# Fitting a helical minibinder to a DUF4351 protein

How does a small protein cover a long, greasy surface without stranding the charges along its edges? Burying nonpolar side chains is favorable, but taking water away from a charged group is costly unless a partner replaces it. Our target, a DUF4351 domain-containing protein from Armatimonadota, poses this problem with helices that display leucines and valines beside acidic and basic residues.

Target sequence: MVEYRYNKEHQAHILRLLEWVMTLPETLEQQVEEFVEQYKRERKTTFVSRFERRMIEQGLQQGLEQGIESSIMRILLSRFGEEAKTLQQAVAAIDSIAILEQLLDGALDAPTLEAFAETLERYRAADGESRE

Starting binder, a three-helix design of 94 residues: SNAANMTEAELEAKLAEIGRLENQIIENFEEILKHPEKADKAMKKIRKLAREYEKAGEQAIEALPKHPHLAGKLKGLFRGFGRRLAKIKAAFLQ

Folding the sequences together gives this model.
Amino acid sequence: MVEYRYNKEHQAHILRLLEWVMTLPETLEQQVEEFVEQYKRERKTTFVSRFERRMIEQGLQQGLEQGIESSIMRILLSRFGEEAKTLQQAVAAIDSIAILEQLLDGALDAPTLEAFAETLERYRAADGESRE
Amino acid sequence: SNAANMTEAELEAKLAEIGRLENQIIENFEEILKHPEKADKAMKKIRKLAREYEKAGEQAIEALPKHPHLAGKLKGLFRGFGRRLAKIKAAFLQ
Repeated sequence: MVEYRYNKEHQAHILRLLEWVMTLPETLEQQVEEFVEQYKRERKTTFVSRFERRMIEQGLQQGLEQGIESSIMRILLSRFGEEAKTLQQAVAAIDSIAILEQLLDGALDAPTLEAFAETLERYRAADGESRE
Repeated sequence: SNAANMTEAELEAKLAEIGRLENQIIENFEEILKHPEKADKAMKKIRKLAREYEKAGEQAIEALPKHPHLAGKLKGLFRGFGRRLAKIKAAFLQ
């Protein structure tokens, strides 16, 4: 029986590469966080109106929601194919970061698109009831 | 001409490029999980794609001063990839 040496004996090499690759989004996210903090600090010290500060914060919040929504859809399309596009509007309707982060984990872990869709519908129903 | 001067449309295109690179990197790690005999070839592709990913990410960040409204979207894109890679790592450790 011929065994390929890659599956077990290559694991250390593969894990070293993976760990290096994992530093990339981590470092890049940290750089965005530093940009956001500097951007807010400059607006605080340059005497902007209360209205303008509120608009900046709302824009940053909405952007983060859009980014997480985009990541959810990218995961679903990658895992389940084009059928996942039918859920795009339902995901985009969620405007809670906490729920979107749970849906991000759900997109990674759901066994089927239908299982994800059931989770999404439960959150949409709860979100609609609490939007008062 | 340089990344700091990207238009909003060019930055959106850069975000799409980042997403495609993320997918390609994940696909190559998944290929190793499914077909370990292809690991050496897939690892070479991953190294190349990861360098392109880092450059594209840095270029997108360089453009943020002119498009601060896209900072959150970029952050969410990086966060999603990090979670995908963590899932891949868990699969390799099982």

All structures and binding outcomes here come from computation, and none has been measured. Each variant is made from, and compared with, the best design so far, called the reference. Substitutions always refer to the binder.

## 1. E37D and F78M

Binder Glu37 grazes target Tyr6, while Phe78, on helix 3, rests against target Pro25, Leu28, Glu29 and Val32.

The variant scores level with the reference and is not kept. Asp37 has no lasting contact, and Met78 retains all the ring's partners except Val32. A flexible nonpolar chain apparently does much of the ring's job.

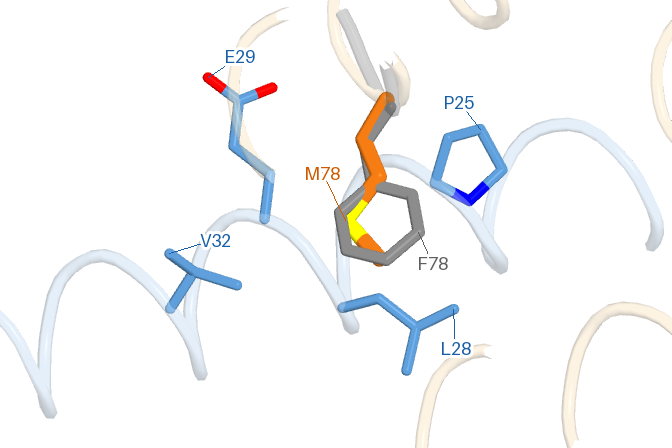
F78M beside target Pro25, Leu28, Glu29 and Val32, with the old side chain gray, the new one orange and target residues blue. Only one of the repeated predictions is pictured each time, with dashes for its possible hydrogen bonds; the text counts only contacts that most of the models share.

## 2. N23S, G57V, G72S and K75E

Binder Asn23 lies against target Arg74. Gly57 sits near target Leu28, and Gly72 near the target helix around Gly63. Lys75 contacts target Glu29 and Leu64 and forms a salt bridge with Glu33.

Binding is predicted to weaken greatly, and the reference stands. The binder shifts, Val57 meets Leu28, and neither serine holds a contact. Glu75 touches target Val32 but brings negative charge close to Glu29 and Glu33. Repulsion is a plausible cause, though the four substitutions cannot be separated.

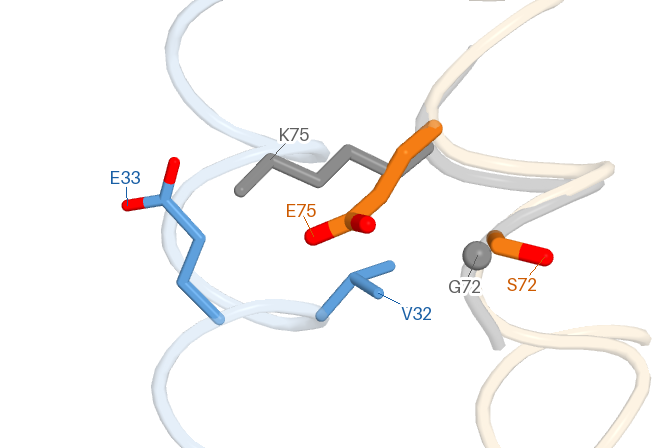
K75E and G72S with target Val32 and Glu33, the old binder laid onto the new pose.

## 3. F29W and E37K

Phe29, on binder helix 1, contacts target Leu18 and Val21. Glu37 only brushes target Tyr6.

This pair outperforms the reference in silico and is carried forward. Trp29 lies against target Leu17 and Leu18, while Lys37 finds no steady partner. The larger ring may cover the leucines better, although the charge reversal could also contribute from a distance.

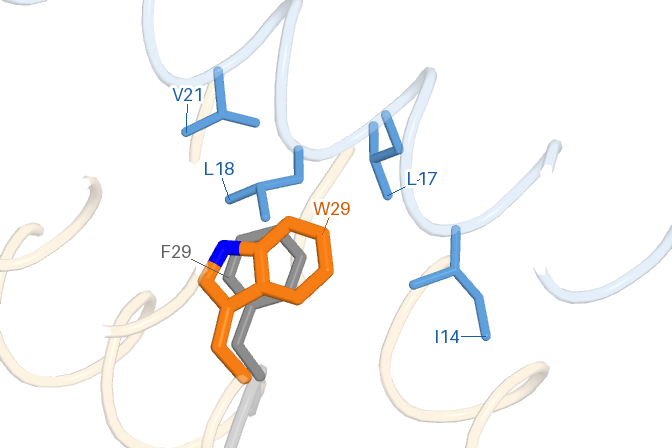
F29W among target Ile14, Leu17, Leu18 and Val21.

## 4. G57I, L74D, F78M and G80F

Binder Gly57 lies near target Leu28, and Gly80 near target Ser71 and Leu104. Leu74 touches target Val32, and Phe78 covers the target patch from Pro25 to Val32.

The variant scores far below the reference and is dropped. It cannot be placed reliably on the target, so its contacts are unknown. Since F78M is tolerated in variant 1, suspicion falls on burying an aspartate or forcing bulk into the glycine positions.

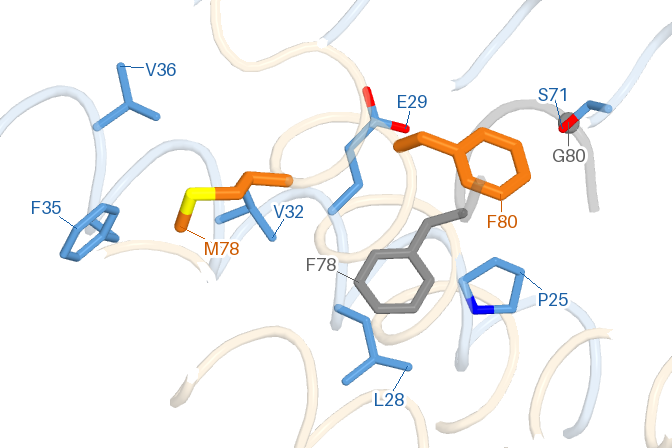
F78M and G80F laid onto the earlier pose, with target residues including Pro25, Leu28, Val32 and Ser71.

## 5. Y53F and I61F

Both positions lie on binder helix 2. Tyr53 contacts target Leu24 and Leu28, and Ile61 contacts target Leu28, Gln31 and Val32.

Together the substitutions are expected to reduce affinity, and neither is kept. Phe53 adds target Pro25, while Phe61 trades Leu28 for target Phe35. These contacts do not clearly explain the loss.

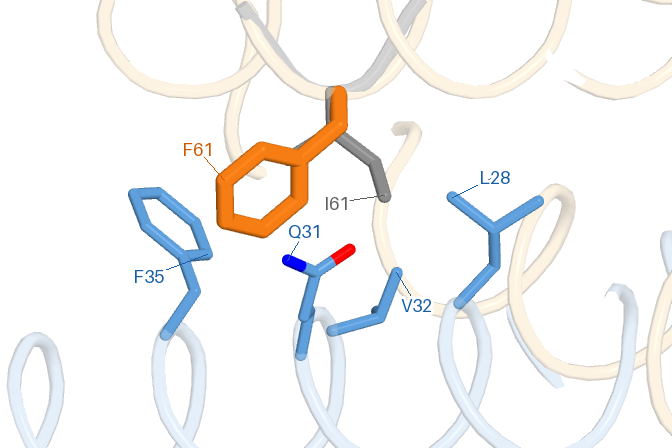
I61F with target Leu28, Gln31, Val32 and Phe35.

## 6. A71P

Ala71, early in binder helix 3, sits against target Phe35.

Proline here is predicted to weaken binding sharply, so alanine stays. No dependable arrangement of the complex emerges. Proline lacks the amide hydrogen used in helical hydrogen bonding and restricts the backbone, so it probably distorts a segment that closely approaches the target.

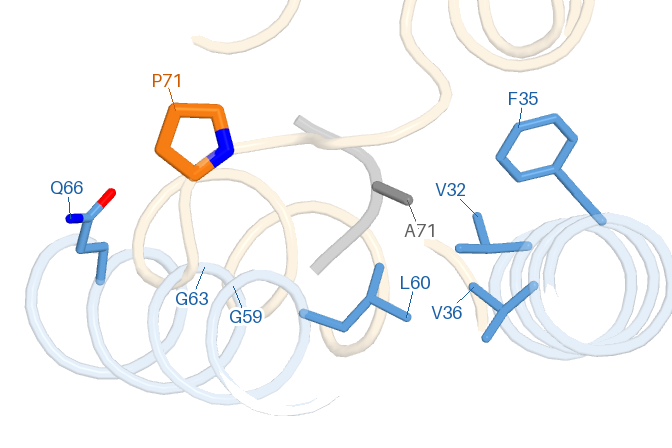
A71P laid onto the earlier pose, with target residues including Phe35, Val36, Leu60 and Gly63.

## 7. N23D

Asn23, on binder helix 1, rests its neutral side chain against target Arg74.

The variant is predicted to bind better and becomes the reference. Asp23 forms a salt bridge with Arg74, which also gains a hydrogen bond to the backbone of binder Gly19. Aspartate and asparagine are nearly the same shape, so this single substitution points to charge as the likely reason.

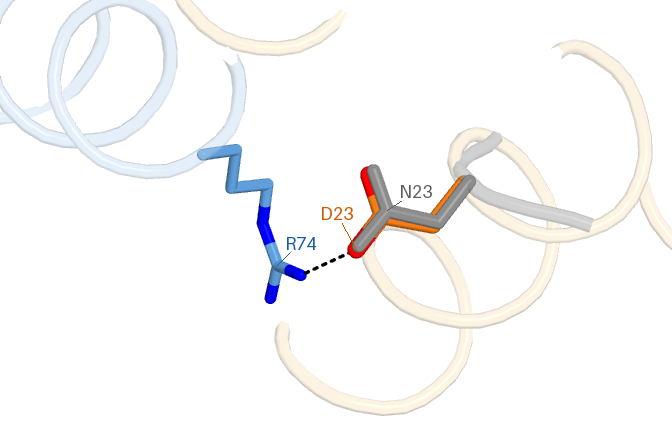
N23D beside target Arg74.

## 8. D23E and I46M

Binder Asp23 holds the salt bridge to target Arg74, and Ile46 touches target Leu17.

The pair underperforms in silico and is set aside. Met46 reaches target Val21 as well as Leu17, but Glu23 only skims target Arg74 and Ser78. The extra methylene may carry the charge out of position, though methionine could share responsibility.

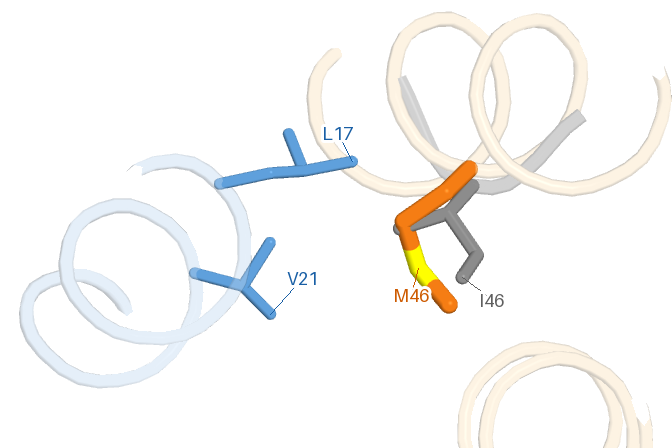
I46M with target Leu17 and Val21.

## 9. A50G, Y53H, R79I and I88V

On binder helix 2, Ala50 contacts target Trp20, and Tyr53 target Leu24 and Leu28. On helix 3, Arg79 forms salt bridges with target Glu29 and Glu101, and Ile88 touches target Leu18.

The combination is predicted to strengthen binding, and all four substitutions are carried forward. Gly50 and His53 make only light contact, Val88 keeps Leu18, and Ile79 lies against Glu29 without the salt bridges. The contacts offer no obvious explanation. Perhaps those bridges scarcely repay the cost of shedding water, but no single substitution can be credited.

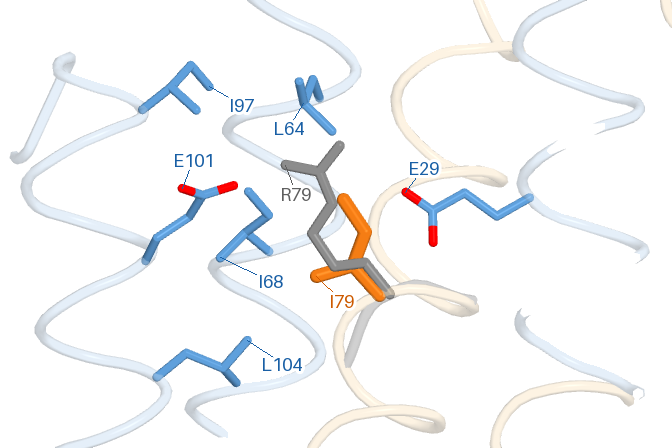
R79I among target Glu29, Leu64, Ile68, Ile97, Glu101 and Leu104.

## 10. G19R, I46F, E54A and F81K

Binder Gly19 lies near target Arg74. Ile46, Glu54 and Phe81 contact target Leu17, Leu24 and Pro25, respectively.

A large drop in affinity is expected, and the reference is retained. Arg19 hydrogen-bonds to target Gln66, Phe46 adds target Val21, Ala54 loosens from Leu24, and Lys81 stays by Pro25. The binder shifts, and its Glu27 replaces Asp23 as the salt-bridge partner of Arg74. Both that displacement and a charge on a nonpolar patch may be costly.

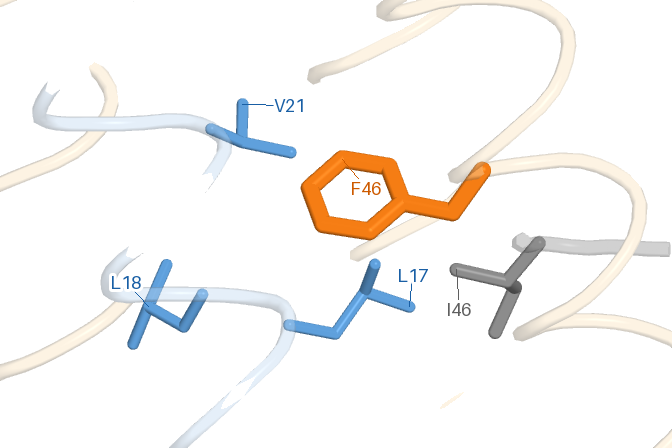
I46F with target Leu17, Leu18 and Val21.

## 11. M43V

Met43, on binder helix 2, spans target His13, Ile14 and Leu17.

Predicted binding is essentially unchanged, and methionine stays. Val43 keeps only Leu17, which suggests that methionine's longer reach adds little here.

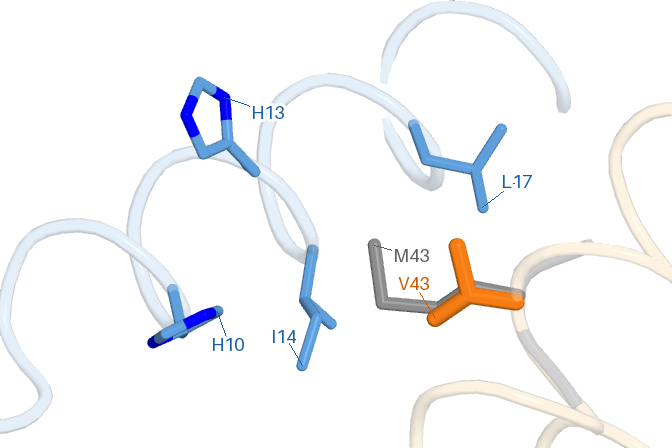
M43V with target His10, His13, Ile14 and Leu17.

## 12. G50A and G72E

Binder Gly50 lightly touches target Trp20 and Leu24. Gly72 faces target Leu60, Gly63 and Leu64.

This variant underperforms by a wide margin in silico and is discarded. Ala50 regains Trp20, while Glu72 merely grazes target Val36. Nearby, the backbone hydrogen bonds from binder Lys73 to target Gly63 and from binder Gly76 to target Ser71 disappear. Because earlier references carry Ala50, the likelier cause is Glu72 prying the helices apart.

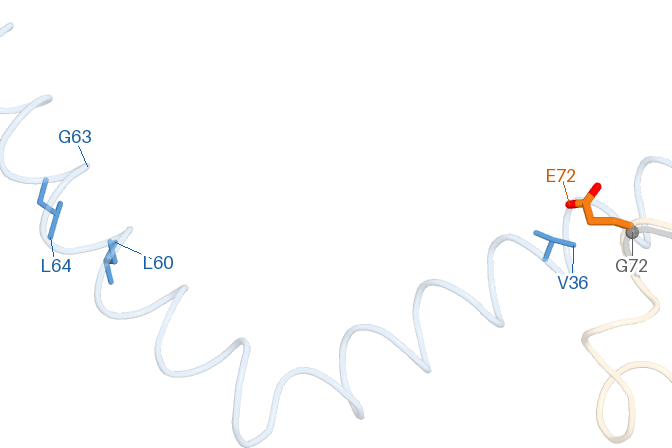
G72E with target Val36, Leu60, Gly63 and Leu64.

## 13. I25W and P36S

Ile25, on binder helix 1, has marginal contact with target Val21. Pro36, on helix 2, has no persistent target partner.

The variant is predicted to bind far worse and is not adopted. Its placement is too uncertain for contacts to explain why. A bulky tryptophan or the loss of proline might disturb the binder's own fold.

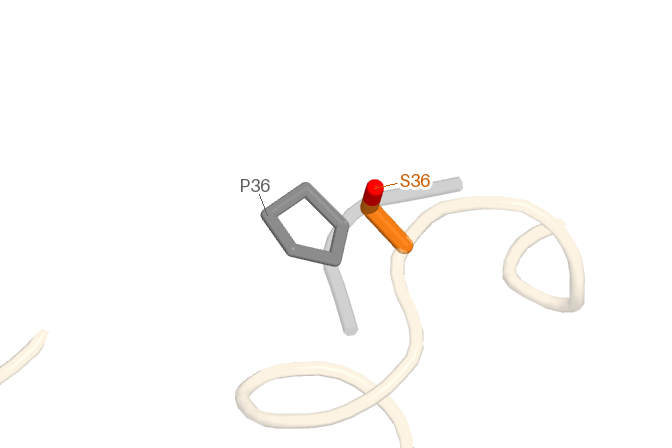
P36S, with no target residue close enough to be drawn.

## 14. G19N, I32F, A39V and F81Q

Binder Gly19 brushes target Arg74, Ile32 target Ile14, and Ala39 target His10 and Ile14. Phe81 rests on target Pro25.

The set scores far below the reference, which stays, and yields no trustworthy model of the complex. Crowding near Ile14 is one possibility. As in variant 10, a polar replacement for Phe81 accompanies a large loss, but neither case isolates it.

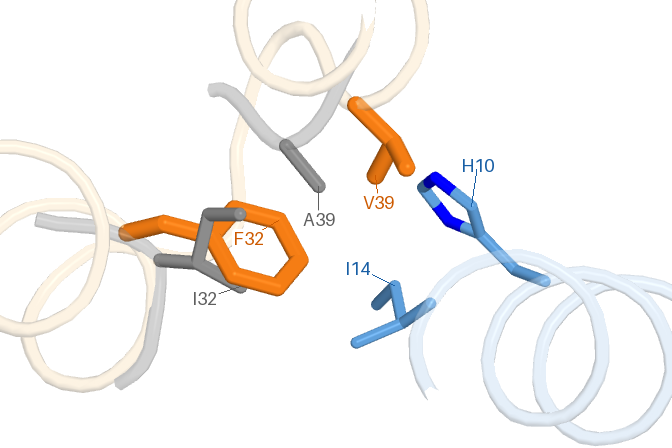
A39V and I32F laid onto the earlier pose, with target His10 and Ile14.

## 15. R20Y, D23N, K73A and F78R

Binder Arg20 lies near target Arg74, with which Asp23 pairs. Lys73 bonds through its backbone to target Gly63, and Phe78 covers target Pro25, Leu28, Glu29 and Val32.

These substitutions are expected to reduce affinity greatly, and none is kept. Tyr20 and Asn23 only skim Arg74, while Ala73 preserves the backbone bond. Arg78 gains a salt bridge with Glu29 but gives up Leu28 and Val32. The new ion pair probably cannot offset losing both that nonpolar cover and the Asp23 bridge.

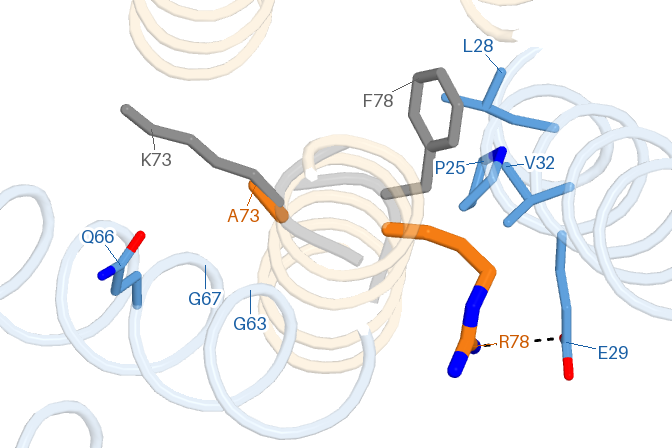
F78R and K73A with target residues including Pro25, Leu28, Glu29, Val32 and Gly63.

## 16. D23A

Binder Asp23 pairs its carboxylate with target Arg74.

Alanine is predicted to weaken binding, so aspartate remains. Ala23 makes no lasting target contact, supporting the inference that the salt bridge is useful.

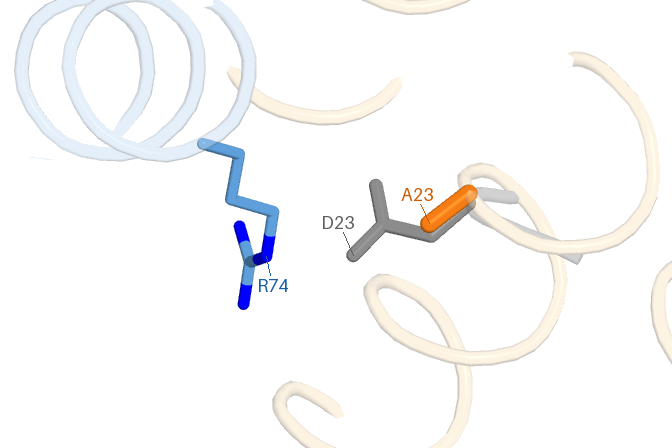
D23A beside target Arg74.

## The final design and what this target wants

The best design is variant 9, which scores far above the start and carries N23D, F29W, E37K, A50G, Y53H, R79I and I88V.

Final sequence: SNAANMTEAELEAKLAEIGRLEDQIIENWEEILKHPKKADKAMKKIRKLGREHEKAGEQAIEALPKHPHLAGKLKGLFIGFGRRLAKVKAAFLQ

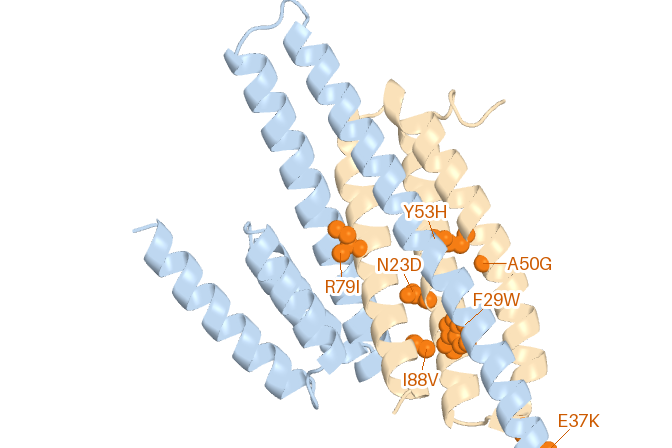
The final complex, with the target pale blue, the binder pale orange and side chains that differ from the start as orange spheres.

The predictions favor nonpolar cover along the target's helices. Binder Trp29, Met43, Ile46 and Val88 cover target Leu17 and Leu18. Binder Ile61, Leu64, Leu74, Phe78, Phe81 and Leu85 continue that cover from target Val21 to Phe35. There is some latitude, since valine at binder position 43 and methionine at 78 appear tolerated, but larger side chains are not reliably better.

At the edges, the predictions favor well-placed opposite charges. The clearest case is the short acid Asp23 facing target Arg74. Binder Lys75 beside target Glu33 also appears worth keeping, whereas binder position 79 can do without its salt bridges.

Where binder helix 3 approaches the target most closely, the predictions favor small residues such as Ala71 and Gly72, with the backbone hydrogen bonds of Lys73 and Gly76 intact. They argue directly against proline at binder position 71. On the less certain evidence of combined substitutions, they also disfavor bulk at 57, 72 and 80, an acid at 75, and charged or polar side chains at 74, 78 and 81.